Student: A tryptophan stands out on one of this site's helices, amid many charged side chains. The target is an ArnR1-like winged helix-turn-helix domain-containing protein from a Thorarchaeota archaeon, and the binder is a nanobody.

Target sequence: MNIQYISQPRVKELLLQLKWGDRFEEEMREALEAIHESELDFEQIKRELTESGLVLQLRGEGGNPYLALTDMGQAIADLLHEIEFILTPR

Starting nanobody: QVQLVESGGGLVQAGGSLRLSCAASGSTFGIIRVGWYRQAPGKQRELVAVISSDGRKLYADSVEGRSTISSDNAKNTVYLQLSSLKPEDTAVYYCNARKRDEDRPYIIGRYWGQGTQVTVSS

Structure prediction before any mutation:
Amino acid sequence: MNIQYISQPRVKELLLQLKWGDRFEEEMREALEAIHESELDFEQIKRELTESGLVLQLRGEGGNPYLALTDMGQAIADLLHEIEFILTPR
Amino acid sequence: QVQLVESGGGLVQAGGSLRLSCAASGSTFGIIRVGWYRQAPGKQRELVAVISSDGRKLYADSVEGRSTISSDNAKNTVYLQLSSLKPEDTAVYYCNARKRDEDRPYIIGRYWGQGTQVTVSS
């Protein structure tokens, strides 16, 4: 896991969306599939972020799967947000 | 700053139940998520359940429907009901809060309690 991987459009989007709260897994899949600039699919990203300790899966009502950030994932997502904010022209 | 104090742990026989409490005090405005974690001796700390400020409840697979998280907002307290307890549920249980920073609200601060011991005897 490195900054180059995290900076990829679909990976960054997943972390930035999860920053604000846990997300229904199918909703996240659809959101990432709408981003056409990446060769990484949702399952690859989920696996890599889970294995790196940034993301984990939780179960909601009816056993529906959600994705959540670990504490490490939250810290990284906050830093990504701050970097994007500083670099965005005002 | 927010302070979290866990309580309700103790010794219980297998098959029994316990209700753990996480009382939040101090600057509790902006808490968006409270979670329960546990750490058994020699094991990594693992997430058990979370409750979001909008009331959504999520659970880790490891508890297999044997836990219920809830909140009493008037008391700034989150509860974890554990049932059908097994010896492998023996651990220190920790409360964790995620809170929007008051000065930089895009930063999500993370706060931990000191833990409460749960011991399940066979």

How do they meet?

Tutor: The structures and binding outcomes here are all computational predictions from modelled interfaces, not measurements. Numbering runs sequentially along each chain, without an antibody scheme. The nanobody's CDR3 lies across that tryptophan, Trp20, and a helix bearing Asp71, Gln74, Asp78 and Glu82. CDR1 reaches the target's Asp22, while CDR2 and the framework meet its strand residues Leu56, Leu58 and Arg59. The starting nanobody is our first running best.

Student: If it acquires isoleucine 108 to glycine and arginine 110 to tyrosine, which way would binding move?

Tutor: Sharply downward, most likely, with no reliable placement on the target. Ile108 originally rests against the target's Gln74 and Asp78, and Arg110 against its Asp71 and Gln74. Losing both a hydrophobic side chain and a positive charge could loosen the hold on this acidic patch, but their effects cannot be separated.

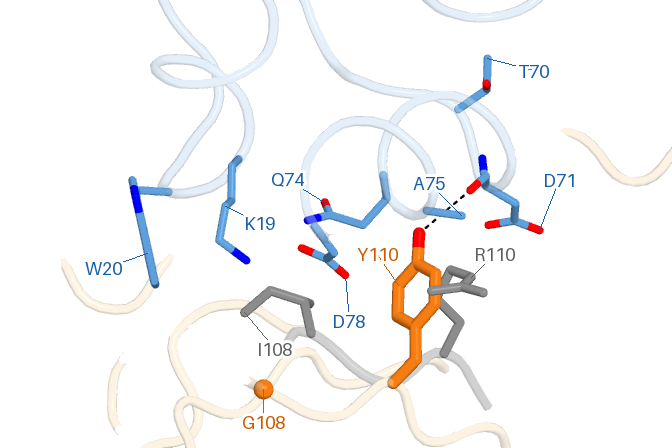
Isoleucine 108 to glycine and arginine 110 to tyrosine, with old side chains gray, new ones orange and target residues, including Asp71, Gln74 and Asp78, blue. Throughout, dashed lines are the polar contacts of just the one model drawn; a bond that most other predictions lack is treated as absent in the text.

Student: Following tyrosine 59 to leucine, how does the candidate compare?

Tutor: It is predicted to bind far worse, without a dependable pose. Tyr59 in CDR2 forms a backbone-to-backbone hydrogen bond with the target's Arg59. Leucine could make that too, so the contacts leave this unexplained.

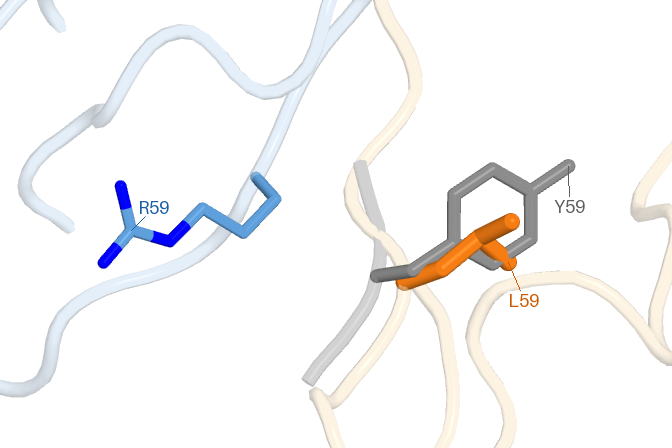
Tyrosine 59 to leucine, overlaid on the earlier pose beside target Arg59.

Student: Is lysine 57 to serine harmful or helpful?

Tutor: Neither, the prediction suggests. Both side chains merely graze the target's Arg59 and Gly60. The binder's Glu64 gains contact with that arginine while Ile108 loses its backbone hydrogen bond to target Asp78. The running best stays.

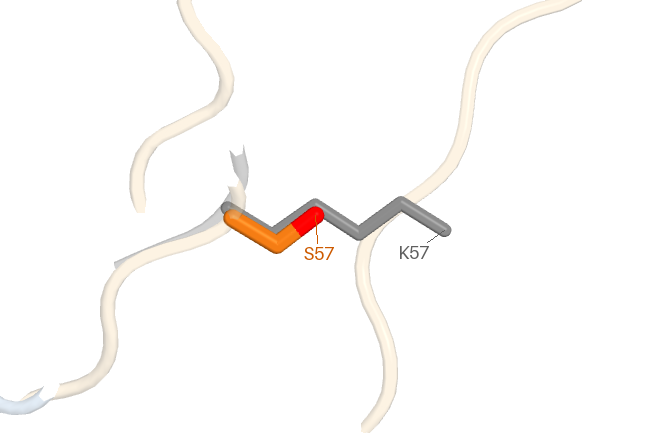
Lysine 57 to serine, with no target residue near enough to draw.

Student: What happens to binding with leucine 58 to glutamine?

Tutor: It likely falls steeply, and the model cannot settle on a pose. The binder's Leu58 nestles against the target's Asp22, Leu58 and Tyr66. A polar amide of similar length may fit poorly in that partly hydrophobic space.

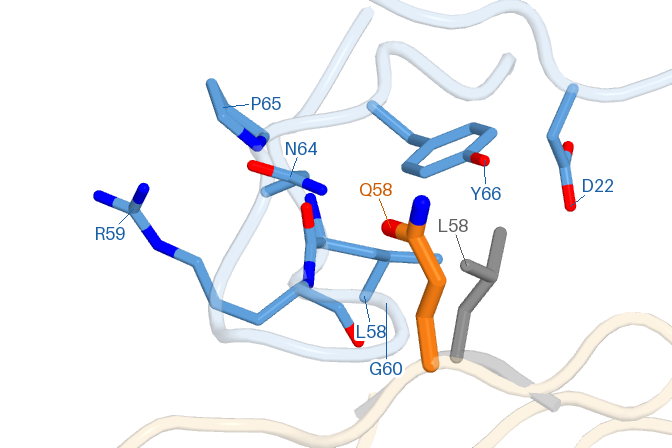
Leucine 58 to glutamine, overlaid on the earlier pose near target Asp22, Leu58 and Tyr66.

Student: Is arginine 33 to lysine an upgrade?

Tutor: No, a large predicted downgrade, with no trustworthy pose. Arg33 in CDR1 forms a salt bridge with the target's Asp22. Lysine keeps the charge, so arginine's reach and broader hydrogen-bonding head probably matter.

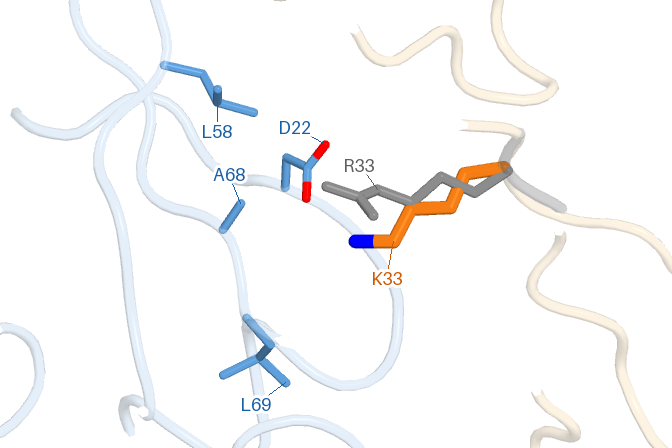
Arginine 33 to lysine, overlaid on the earlier pose near target Asp22 and Leu69.

Student: Does valine 50 to alanine with leucine 58 to phenylalanine reduce binding?

Tutor: Yes, greatly, in the prediction, and the placement becomes uncertain. Val50 only brushes the target's Asp22 and Leu58, which the binder's Leu58 also contacts. The ring may crowd that space, though alanine could share the blame.

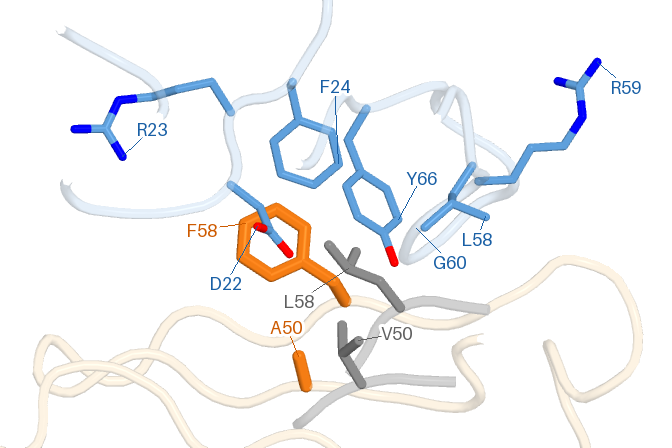
Valine 50 to alanine and leucine 58 to phenylalanine near target Asp22, Leu58 and Tyr66.

Student: Suppose the running best acquires valine 50 to proline. Where would binding go?

Tutor: Upward, most likely. Proline sits against the target's Leu58, which valine hardly reaches, and its compact nonpolar ring plausibly suits that surface. The binder's Ile108 also gains target Trp20 and its Glu64 gains target Arg59, although Trp112 loses a hydrogen bond to target Asp71. Pro50 is carried forward.

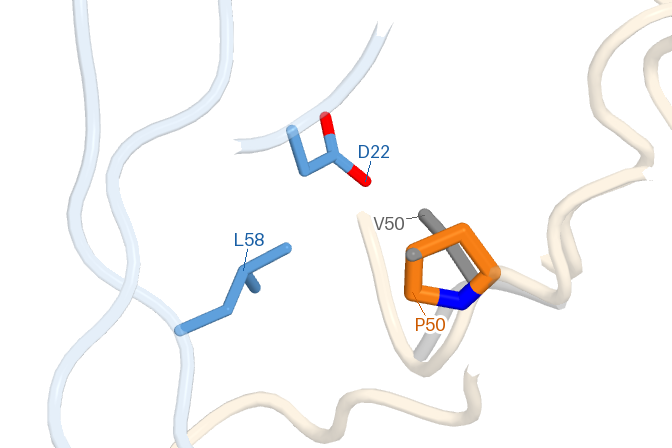
Valine 50 to proline beside target Asp22 and Leu58.

Student: After tyrosine 59 to arginine, how does binding compare?

Tutor: It is predicted to be far worse, with no convincing pose. A positive charge near the target's Arg59 might seem the cause, but leucine fares as badly here, and tyrosine's contact is through its backbone. The reason remains unclear.

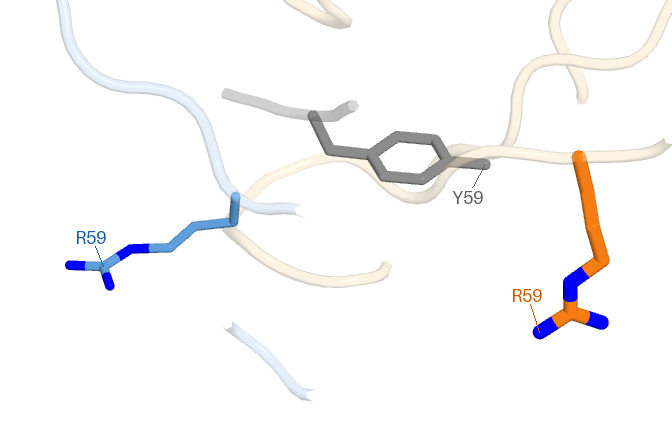
Tyrosine 59 to arginine, overlaid on the earlier pose beside target Arg59.

Student: Does isoleucine 108 to glutamine help or harm?

Tutor: It harms predicted binding. Glutamine still touches the target's Trp20 and adds a hydrogen bond to the backbone of its Lys19, but loses isoleucine's contact with Gln74 and backbone bond to Asp78. The binder's Arg98 also loses its bond to target Leu69. A branched hydrophobic side chain seems to fit better.

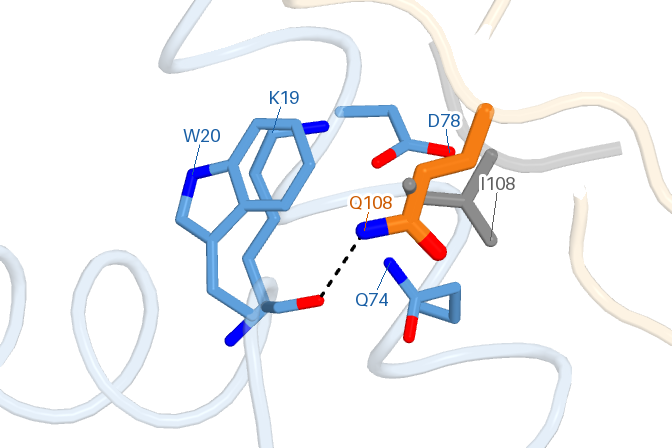
Isoleucine 108 to glutamine among target Lys19, Trp20, Gln74 and Asp78.

Student: What becomes of binding in the leucine 58 to glycine variant?

Tutor: It likely goes up. Glycine gives up leucine's packing and just skims the target's Arg59, Gly60 and Tyr66. However, the binder's Ile32 now meets target Trp20, Arg33 presses against target Asp22, and Arg56 trades a hydrogen bond to Asp22's backbone for a salt bridge with target Glu27. Removing bulk may let the loops settle more favorably. Gly58 joins Pro50 in the running best.

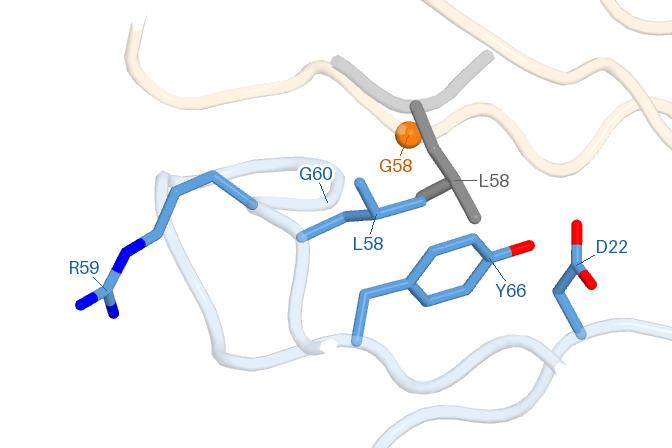
Leucine 58 to glycine near target Asp22, Leu58 and Tyr66.

Student: Would glycine 58 to tyrosine be an upgrade?

Tutor: No, a predicted downgrade. Tyrosine lies against the target's Phe24 and Glu27 and hydrogen-bonds to its Glu30, but the nanobody adopts a different pose. The original one may lack room for a ring.

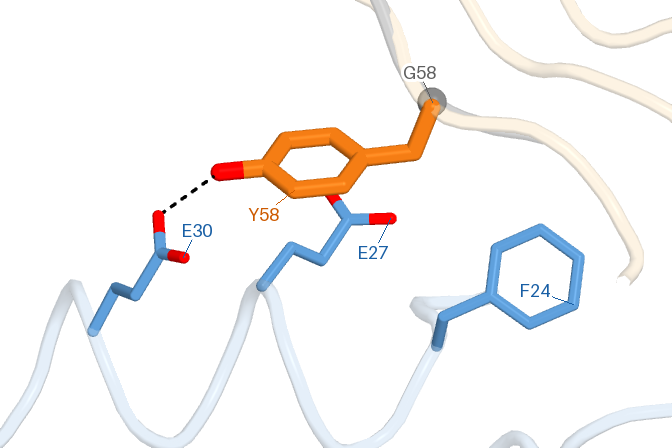
Glycine 58 to tyrosine with target Phe24, Glu27 and Glu30, the old binder overlaid on the new pose.

Student: With Gly58 present, does tyrosine 59 to arginine reduce binding?

Tutor: No, predicted binding holds. Arginine keeps the backbone pairing with the target's Arg59, leans against that residue and hydrogen-bonds to the backbone of target Gly60, while the binder's Glu64 loses its contact. Gly58 apparently makes this substitution tolerable, but without a gain, Tyr59 stays.

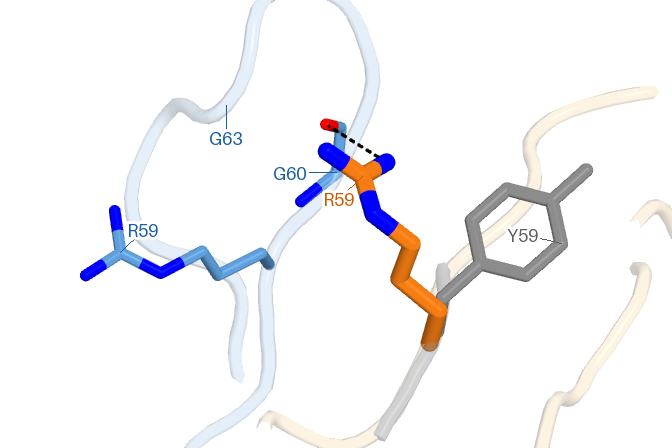
Tyrosine 59 to arginine near target Arg59, Gly60 and Gly63.

Student: If the running best takes on tyrosine 106 to histidine, which direction would binding move?

Tutor: Probably nowhere. Both CDR3 rings lie against the target's His81, Glu82 and Phe85, with a backbone hydrogen bond to its Lys19. Histidine adds a bond to Glu82, perhaps worth little because water competes for it. Tyrosine remains.

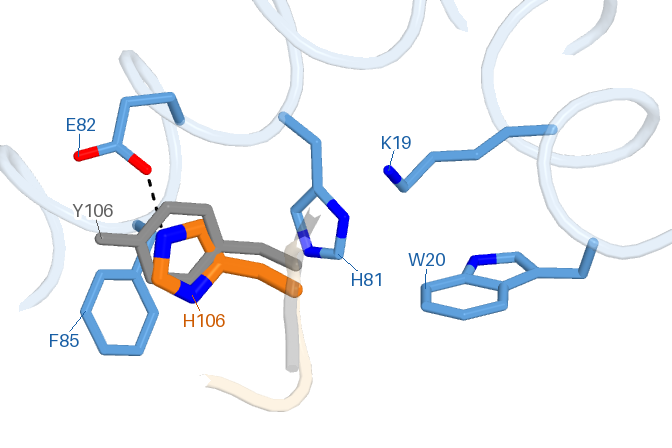
Tyrosine 106 to histidine near target Lys19, His81, Glu82 and Phe85.

Student: Following arginine 98 to threonine, how does the candidate fare?

Tutor: It is expected to bind comparably. Arg98 forms a salt bridge with the target's Asp71 and hydrogen bonds with its Gln74 and Leu69 backbone, whereas threonine makes no lasting contact. Compensation may explain this: the binder's Arg45 takes over Asp71, and Pro105 and Ile107 reach target Trp20, though Asp61 and Tyr106 lose interactions. Arg98 is kept.

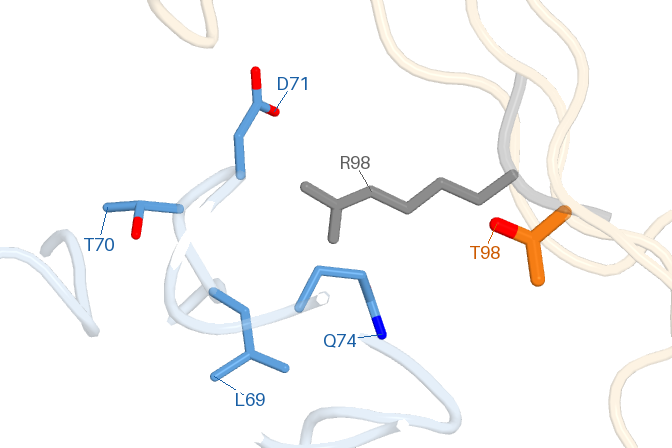
Arginine 98 to threonine near target Leu69, Asp71 and Gln74.

Student: Is tyrosine 106 to phenylalanine with isoleucine 107 to leucine harmful or helpful?

Tutor: Helpful, by the prediction. Phenylalanine keeps tyrosine's contacts with the target's Lys19, His81, Glu82 and Phe85, while leucine, like isoleucine, stays at the fringe. A ring without a hydroxyl may be easier to bury, but the contacts hardly change and neither substitution can be credited alone. Both enter the running best.

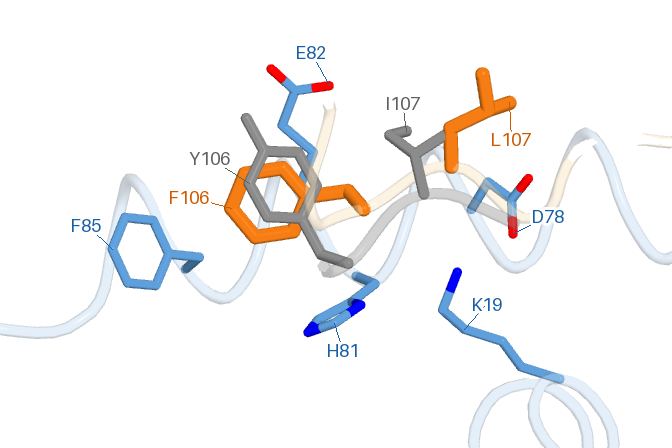
Tyrosine 106 to phenylalanine and isoleucine 107 to leucine near target Lys19, Asp78, His81, Glu82 and Phe85.

Student: What does tyrosine 59 to leucine do to binding now?

Tutor: It likely stays put, and the backbone bond to the target's Arg59 survives. Both replacements here are costly beside the binder's Leu58 and tolerated in designs carrying Gly58, suggesting that the surroundings decide. Tyr59 stays.

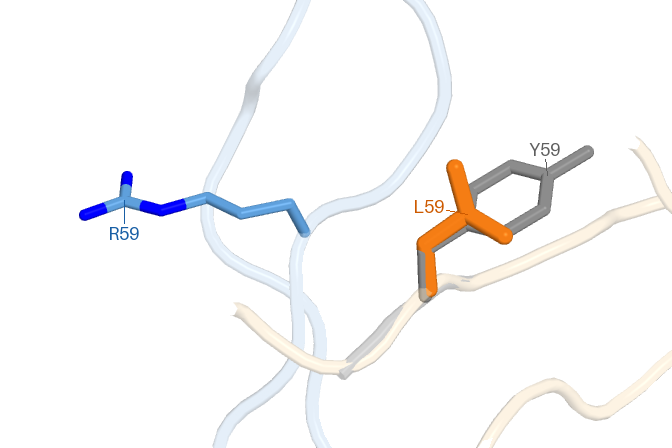
Tyrosine 59 to leucine beside target Arg59.

Student: Is lysine 57 to isoleucine an upgrade?

Tutor: No, more of a predicted sidegrade, so it is not kept. Either residue only skirts the target's Arg59, Gly60, Glu61 and Tyr66, though the binder's Arg110 gains contact with target Gln74. As with serine, this position seems too peripheral to matter much.

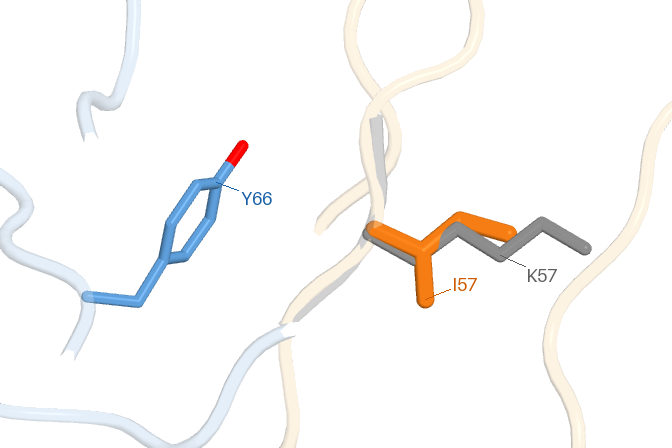
Lysine 57 to isoleucine near target Tyr66.

Student: Does proline 50 to leucine reduce binding?

Tutor: Yes, it is predicted to. Leucine still meets the target's Leu58, but the binder's Arg33 stops packing against target Asp22. New hydrogen bonds from Arg33 and Arg98 to the target's backbone at Leu69 and Thr70 do not make up the difference. The larger side chain may displace Arg33.

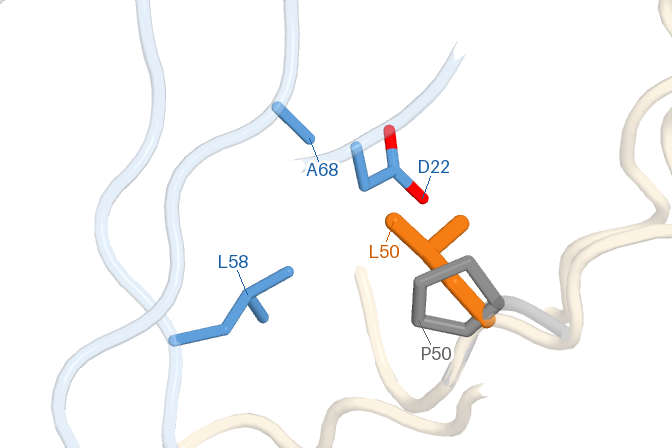
Proline 50 to leucine near target Asp22, Leu58 and Ala68.

Student: Were the running best to acquire leucine 107 to phenylalanine, where would binding move?

Tutor: It probably stays flat. Both side chains only glance off the target's Lys19 and Asp78, so the ring seems to find nothing more to grip. Leu107 remains.

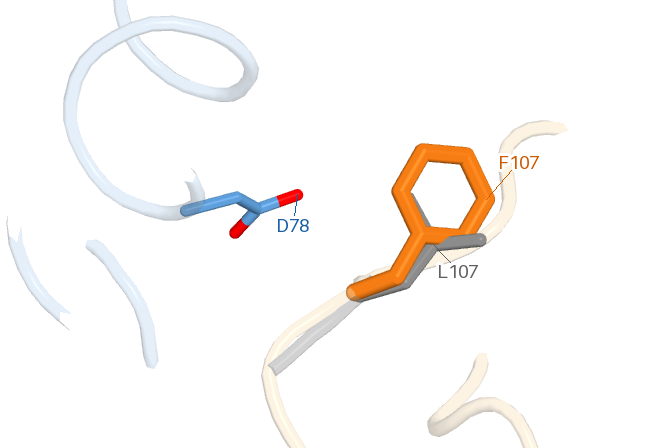
Leucine 107 to phenylalanine near target Asp78.

Student: Which design is best overall?

Tutor: The one carrying Pro50, Gly58, Phe106 and Leu107. It has a confidently modelled interface and is predicted to bind far better than the start.

Final nanobody: QVQLVESGGGLVQAGGSLRLSCAASGSTFGIIRVGWYRQAPGKQRELVAPISSDGRKGYADSVEGRSTISSDNAKNTVYLQLSSLKPEDTAVYYCNARKRDEDRPFLIGRYWGQGTQVTVSS

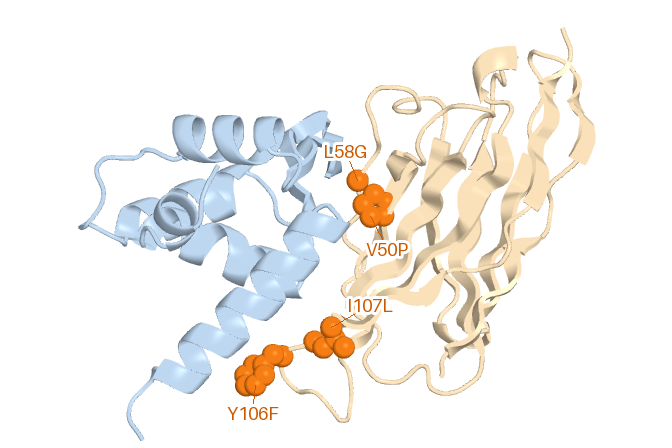
The final complex, with the target pale blue, the binder pale orange and side chains that differ from the start as orange spheres.

Student: So what does this target want from a binder?

Tutor: The predictions favor surrounding its Trp20 with the binder's Ile32, Arg100 and a hydrophobic Ile108, and laying a ring at binder position 106 against its His81, Glu82 and Phe85. Its acidic residues pair with arginines: Asp22 with Arg33, Glu27 with Arg56 and Asp71 with Arg98, although that last partner appears replaceable.

Along the target's strand, they favor the binder's Leu47 and compact Pro50 against Leu58, glycine at binder position 58, and both backbone pairing and the binder's Asp61 at target Arg59. Binder positions 57 and 107 tolerate the changes tried, while 59 does so only in designs with Gly58. The predictions argue against lysine at binder position 33, leucine at 50, bulk at 58 and glutamine at 108, even where a substitution brings new hydrogen bonds.